User: A phenylalanine next to an arginine stands out at this site on an OmpA family protein from Fibrobacter sp. How does a 66-residue minibinder meet it?

The target: MQRKWYKFVVGFICLAALAGGCRKQKSTLQTVPAEKPAVDSAFSNFKAFNVDTSDEAVFREAQLADDLAIKAKEALKTIYFDYNSFNLTGDATGSLASAAYFLKDNPGIRVLIQGHCDERGSSDYNMGLGERRAKAVKDYLENFGIPSFRMEFTSLGKEQPAIAGCSDEQCHYQNRRSEFRVLAR

The starting binder: DEEIREKFLDVLDHGYDILMKIRNTKKLSEEQKDFKEIAVLYALWEIGYELGLLDEFEEMLEKFQQ

Here is the predicted structure of the unmutated complex.
Amino acid sequence: MQRKWYKFVVGFICLAALAGGCRKQKSTLQTVPAEKPAVDSAFSNFKAFNVDTSDEAVFREAQLADDLAIKAKEALKTIYFDYNSFNLTGDATGSLASAAYFLKDNPGIRVLIQGHCDERGSSDYNMGLGERRAKAVKDYLENFGIPSFRMEFTSLGKEQPAIAGCSDEQCHYQNRRSEFRVLAR
Amino acid sequence: DEEIREKFLDVLDHGYDILMKIRNTKKLSEEQKDFKEIAVLYALWEIGYELGLLDEFEEMLEKFQQ
Repeated sequence: MQRKWYKFVVGFICLAALAGGCRKQKSTLQTVPAEKPAVDSAFSNFKAFNVDTSDEAVFREAQLADDLAIKAKEALKTIYFDYNSFNLTGDATGSLASAAYFLKDNPGIRVLIQGHCDERGSSDYNMGLGERRAKAVKDYLENFGIPSFRMEFTSLGKEQPAIAGCSDEQCHYQNRRSEFRVLAR
Repeated sequence: DEEIREKFLDVLDHGYDILMKIRNTKKLSEEQKDFKEIAVLYALWEIGYELGLLDEFEEMLEKFQQ
């Protein structure tokens, strides 16, 4: 009974997104107009929406925050890159699809995407490559339907390695990454 | 369609009122405010995206972020 006002909005939007987004990367036509009853229903549902600030609702939401943090760690997996590349691999796009679904299911979450490099090359070069890695992740999620206001990105270059002092490729690989951090306040 | 656009502008005005309520309440932590504000913005964004009215959404977003 509790809610969920956003379930009605999400349900409508998910249906619309599936009709428009899932099967057509290449938007072909605008010859199919939005269904008027669904549009009117979405407007009515949103206008009926109200934010519940009762003590019970506030307390319940605070309790759910810890569970959400655990789920975010599992859903927002680190993205790894090949040497000197910011291209998303097949494994990366699979992980990013899962991250996008998690973000859609949890509409209040904002994330910081942090790009990293292995230790080889200059610090200035690696700051640029880290930025491209973080941007590649952000751009992919935007194309999946996560709006820009939900995501920030930055580069740490080679300054914060997962493993320092690498001597082999497997170690370097662990540093070539983009990480997610949930922006809490 | 101009009728749909005007209805969406009404929805955006209602959304703005909700956002200001969240901002001004003393019952929520800043983290809870951010979470709720982003959820409201995302719901409005999805409607605007589906309707091709993201310019209207962005105008409201800029007003809210001042």

Expert: The binder's second and third helices meet that phenylalanine, target F149, while its first lies along target F43, F46 and K47. Every structure and binding outcome here is computed, not measured. Each trial is compared with the template, the best design so far.

User: What do binder substitutions I38F and L51N do?

Expert: Predicted binding is greatly reduced, with no reliable pose. I38 sits against target G108, R110, F149 and R150, where a ring may be too bulky. L51 covers target V39 and F43, and either change could be responsible.

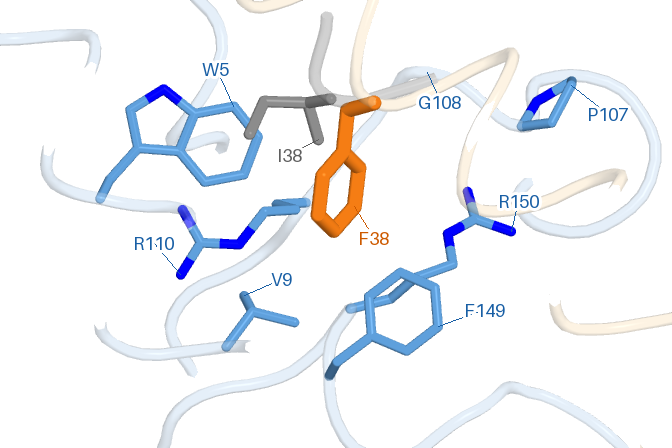
I38F near target G108, R110, F149 and R150, with the old side chain gray, the new orange and target residues blue. These views use one predicted model apiece and draw its polar contacts as dashes; the text counts only contacts that most of the models share.

User: And L28I, E30D and E46P?

Expert: Computed binding goes down sharply, and placement becomes uncertain. In the template, L28 touches target V58, E30 grazes R185, and E46 meets I13. Proline lacks a backbone NH and may disrupt the second helix.

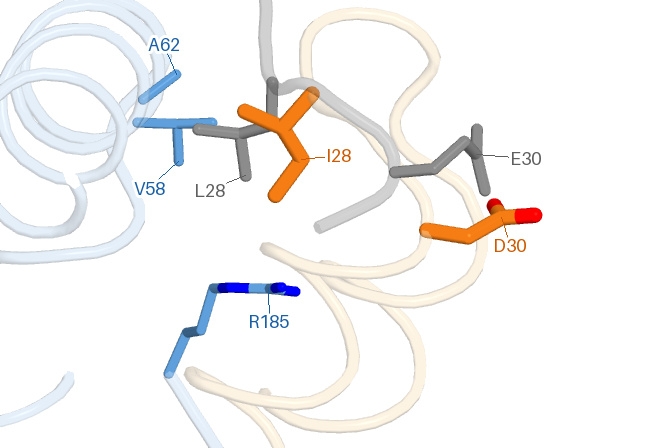
L28I and E30D near target V58, A62 and R185.

User: How about K7R, L41M and Y42M?

Expert: The modelled interaction gets weaker. R7 keeps the salt bridge to target D40 but approaches positively charged K36. M41 still touches target F149, while M42 trades R150 for F149, so losing tyrosine's ring may matter.

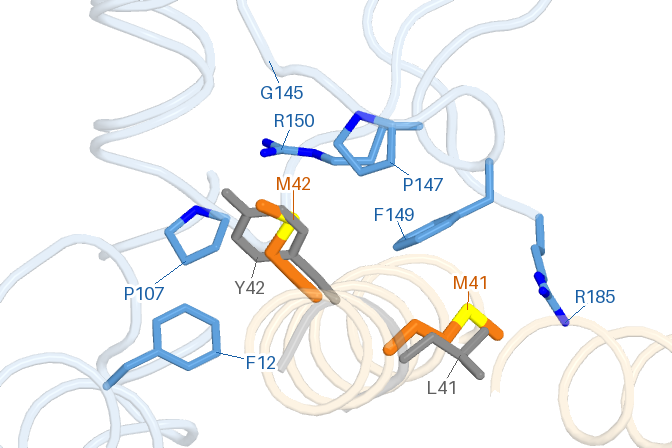
Y42M and L41M near target P107, P147, F149 and R150.

User: What about F35Y and I38T?

Expert: Predicted binding is improved, and this becomes the template. Y35 retains target L68 and G108 and adds I109. T38 lets go of target F149 but keeps G108, R110 and R150. A small polar group may suit those arginines, though neither substitution is tested alone.

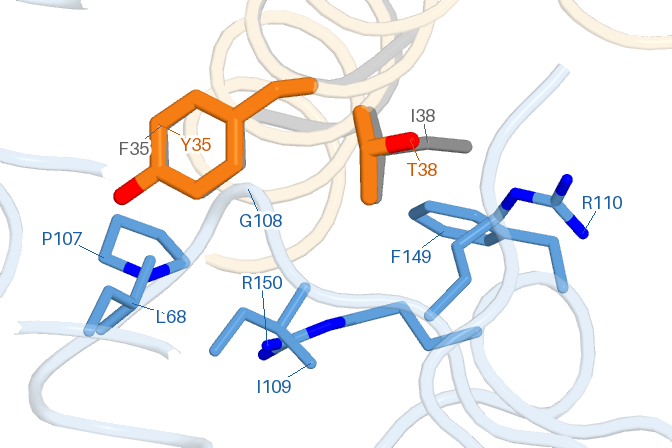
I38T and F35Y near target L68, G108, I109 and R110.

User: And T25S, L28F and L51N?

Expert: This trio is expected to enhance affinity and carries forward. The pose shifts, and F28 spans target V51, T53 and V58, where leucine reaches only V58, plausibly burying more surface. S25 gives up a faint touch on target T53. N51 stays on target F43, which casts more suspicion on I38F in the first trial.

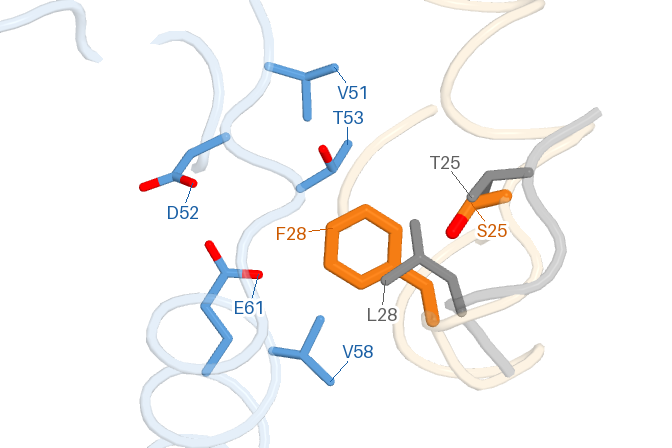
L28F and T25S near target V51, T53 and V58.

User: What follows from I18N and Q32R?

Expert: Computed binding goes up, and both join the template. N18 loses target F46 but hydrogen-bonds to the backbone of V51, as binder K21 now does. R32 exchanges a backbone hydrogen bond with target V58 for a salt bridge to E61. Either polar pairing could explain the gain.

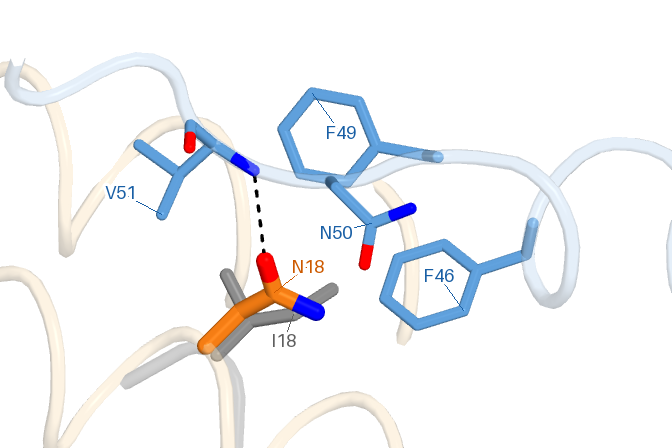
I18N near target F46, F49 and V51.

User: How do K7F, F8W and V11T fare?

Expert: The modelled interaction gets much weaker. All three original residues rest on target F43, with V11 also reaching F46 and K47. The pose moves and no replacement holds a stable contact, suggesting that this patch needs a close fit.

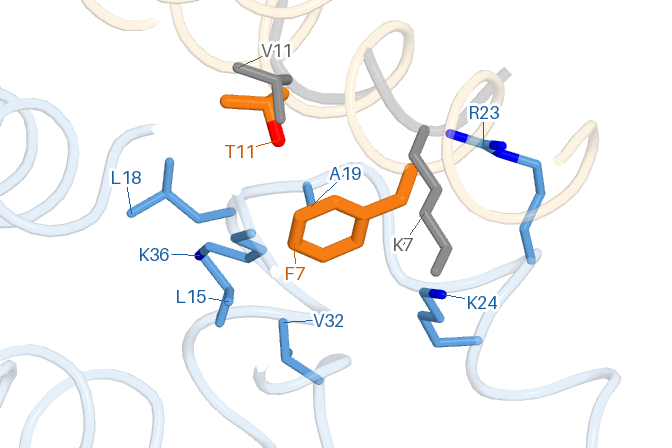
K7F and V11T, with the old binder laid onto the new pose, near target L15, L18, A19 and R23.

User: And H14Y, Y35R and Y42L?

Expert: They are predicted to diminish binding severely, leaving no dependable pose. H14 hydrogen-bonds to the target backbone at K47 and F49, Y35 reaches from L68 to R185, and Y42 covers P107, P147 and R150. Disturbing all three obscures which matters most.

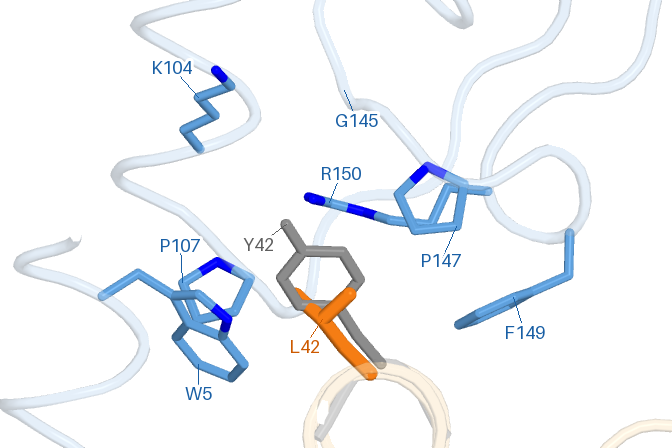
Y42L near target P107, P147 and R150.

User: What about I22M, R32Y and L44F?

Expert: Predicted binding is greatly reduced. M22 and F44 keep target V51 and F46 respectively, but neutral Y32 cannot form a salt bridge with E61. The pose shifts, and binder H14 and N18 each lose a hydrogen bond to the target backbone.

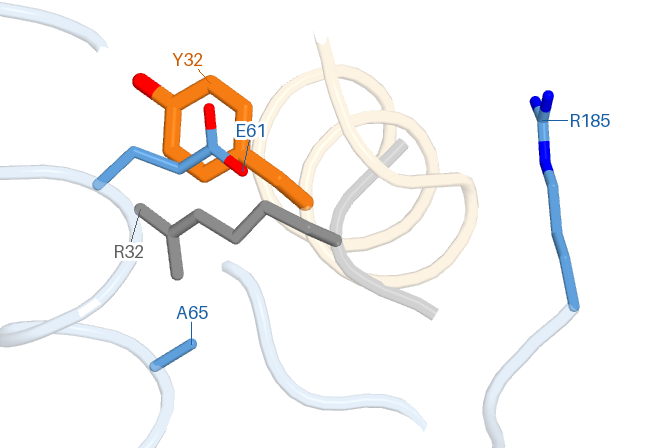
R32Y near target E61, A65 and R185.

User: And S25Y with R32K?

Expert: Computed binding drops steeply. Y25 gains a hydrogen bond to the backbone of target T53, but K32 only brushes V58 and E61, losing the salt bridge. Positive charge alone seems insufficient, and arginine's reach may help.

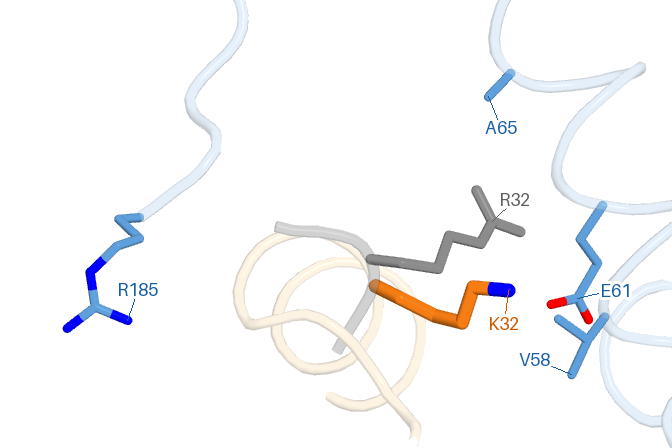
R32K near target V58, E61 and A65.

User: What happens with Y35V and T38Q?

Expert: The modelled interaction gets far weaker, and no convincing pose emerges. Valine probably cannot cover tyrosine's surface around target L68 and I109, and glutamine may crowd G108.

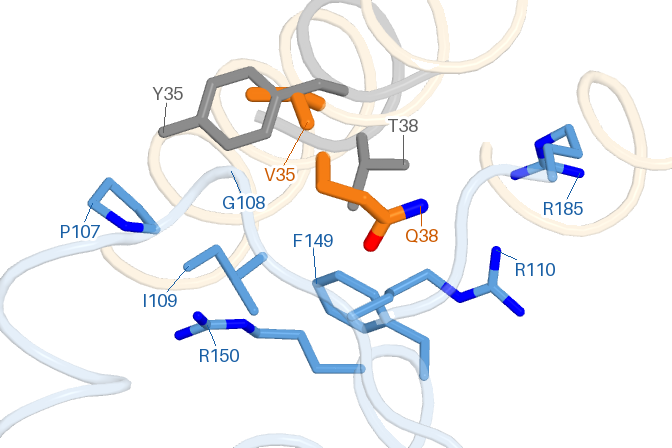
Y35V and T38Q near target G108, I109 and R110.

User: How about I22W and E31D?

Expert: These are expected to reduce affinity substantially. W22 still touches target V51, but nearby binder K21 loses its hydrogen bond there, perhaps through crowding. The shorter D31 keeps its salt bridge to target R185 but no longer rests against it or A184.

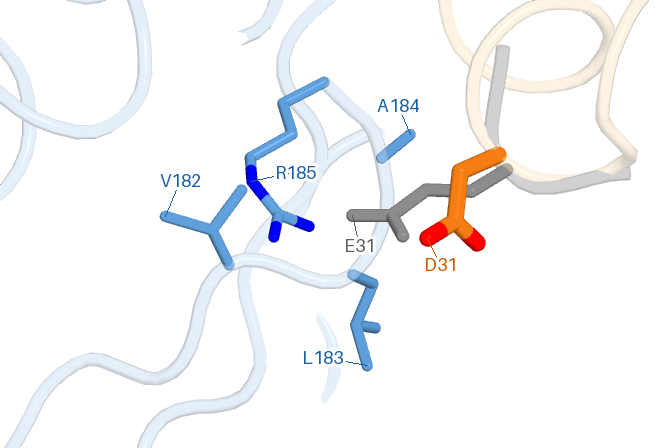
E31D near target A184 and R185.

User: And V11I with Y35R?

Expert: Predicted binding is reduced. I11 keeps valine's target partners, whereas R35 retains only G108, losing L68, I109, A184 and R185. The missing ring is the likelier cause.

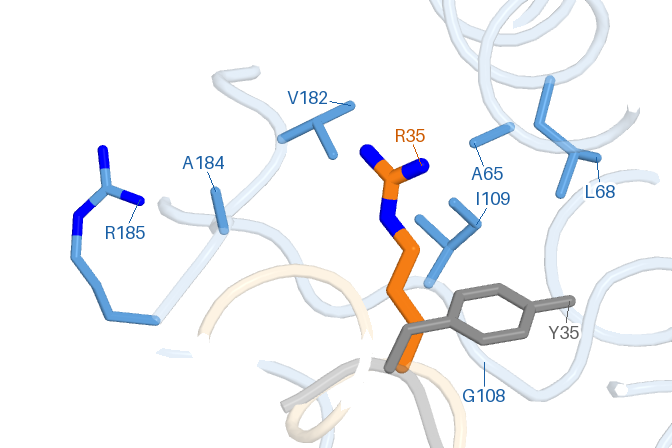
Y35R near target L68, G108, I109 and A184.

User: What do T38M and Y42T bring?

Expert: Computed binding goes down a long way. M38 adds target F149, and T42 hydrogen-bonds to the backbone of P107 but loses P147. Binder D34 also loses its salt bridge to target R110. The new contacts apparently cannot compensate.

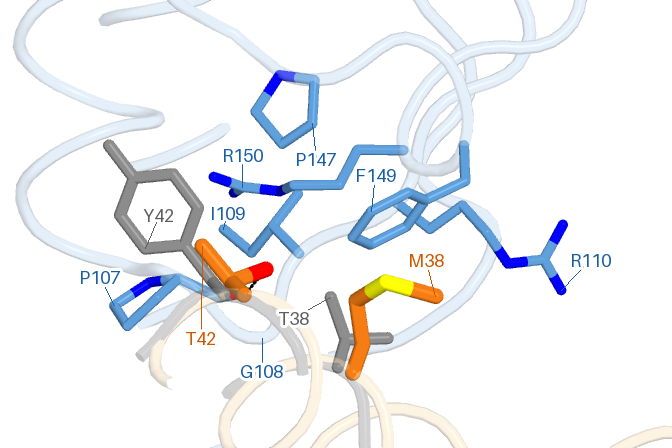
T38M and Y42T near target P107, R110, P147 and F149.

User: And I4L, D34E and K36L?

Expert: They are predicted to diminish binding. L4 and E34 preserve their target contacts. L36 forfeits lysine's salt bridge to target E61 and hydrogen bond to the D52 backbone, so leucine probably suits this acidic area poorly.

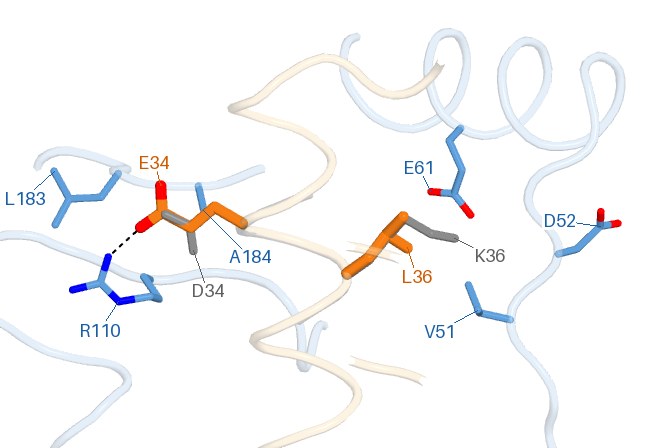
D34E and K36L near target D52, E61 and R110.

User: What about K21L, T38S and N51R?

Expert: The modelled interaction gets much weaker. L21 loses target T53 and the hydrogen bond to V51. S38 hydrogen-bonds to the backbone of target P107 but leaves R150, while R51 stays on F43. The lost contacts may outweigh the new bond.

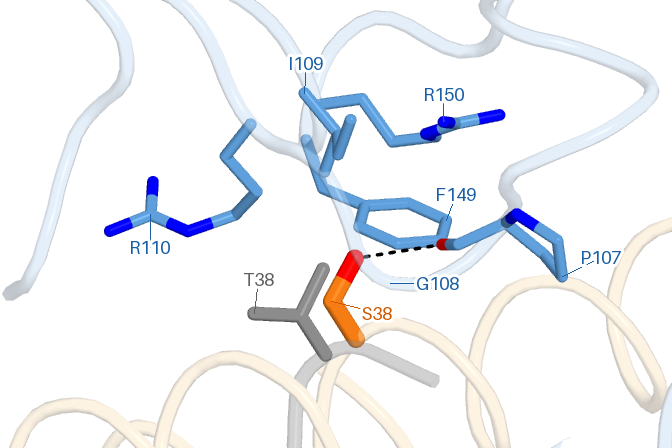
T38S near target P107, G108, R110 and R150.

User: Which design is best overall?

Expert: The template from the sixth trial, carrying I18N, T25S, L28F, Q32R, F35Y, I38T and L51N. Its predicted binding is greatly improved over the start, and its interface is confidently modelled.

Its sequence: DEEIREKFLDVLDHGYDNLMKIRNSKKFSEERKDYKETAVLYALWEIGYENGLLDEFEEMLEKFQQ

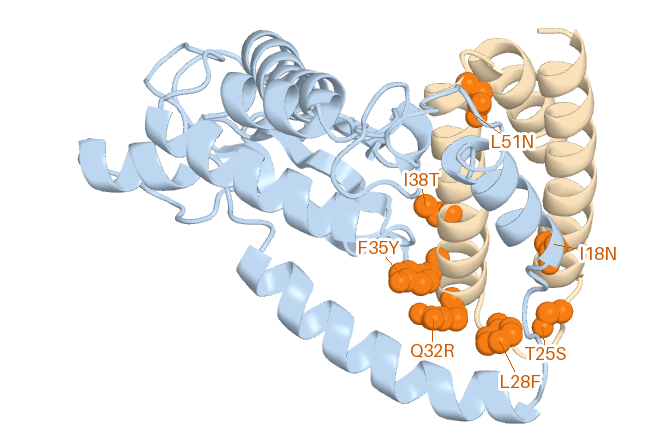
The final complex, with the target pale blue, the binder pale orange and side chains that differ from the start as orange spheres.

User: So what does this target want?

Expert: The predictions favor binder rings at 28, 35 and 42, over target V58, L68 and P147 respectively, and a compact threonine at 38 beside G108. Binder F8 and V11 supply nonpolar cover for target F43, as L41, W45, F57 and L61 do for F149.

They also favor binder H14, N18 and K21 hydrogen-bonding to the target backbone from K47 to V51, with R32 and K36 facing target E61, and acidic E31 and D34 facing R185 and R110.

They argue against long or bulky side chains at binder position 38, losing the rings at 35 or 42, breaking the E61 salt bridges, and proline within the second helix. Because the substitutions come in groups, each single preference remains an inference.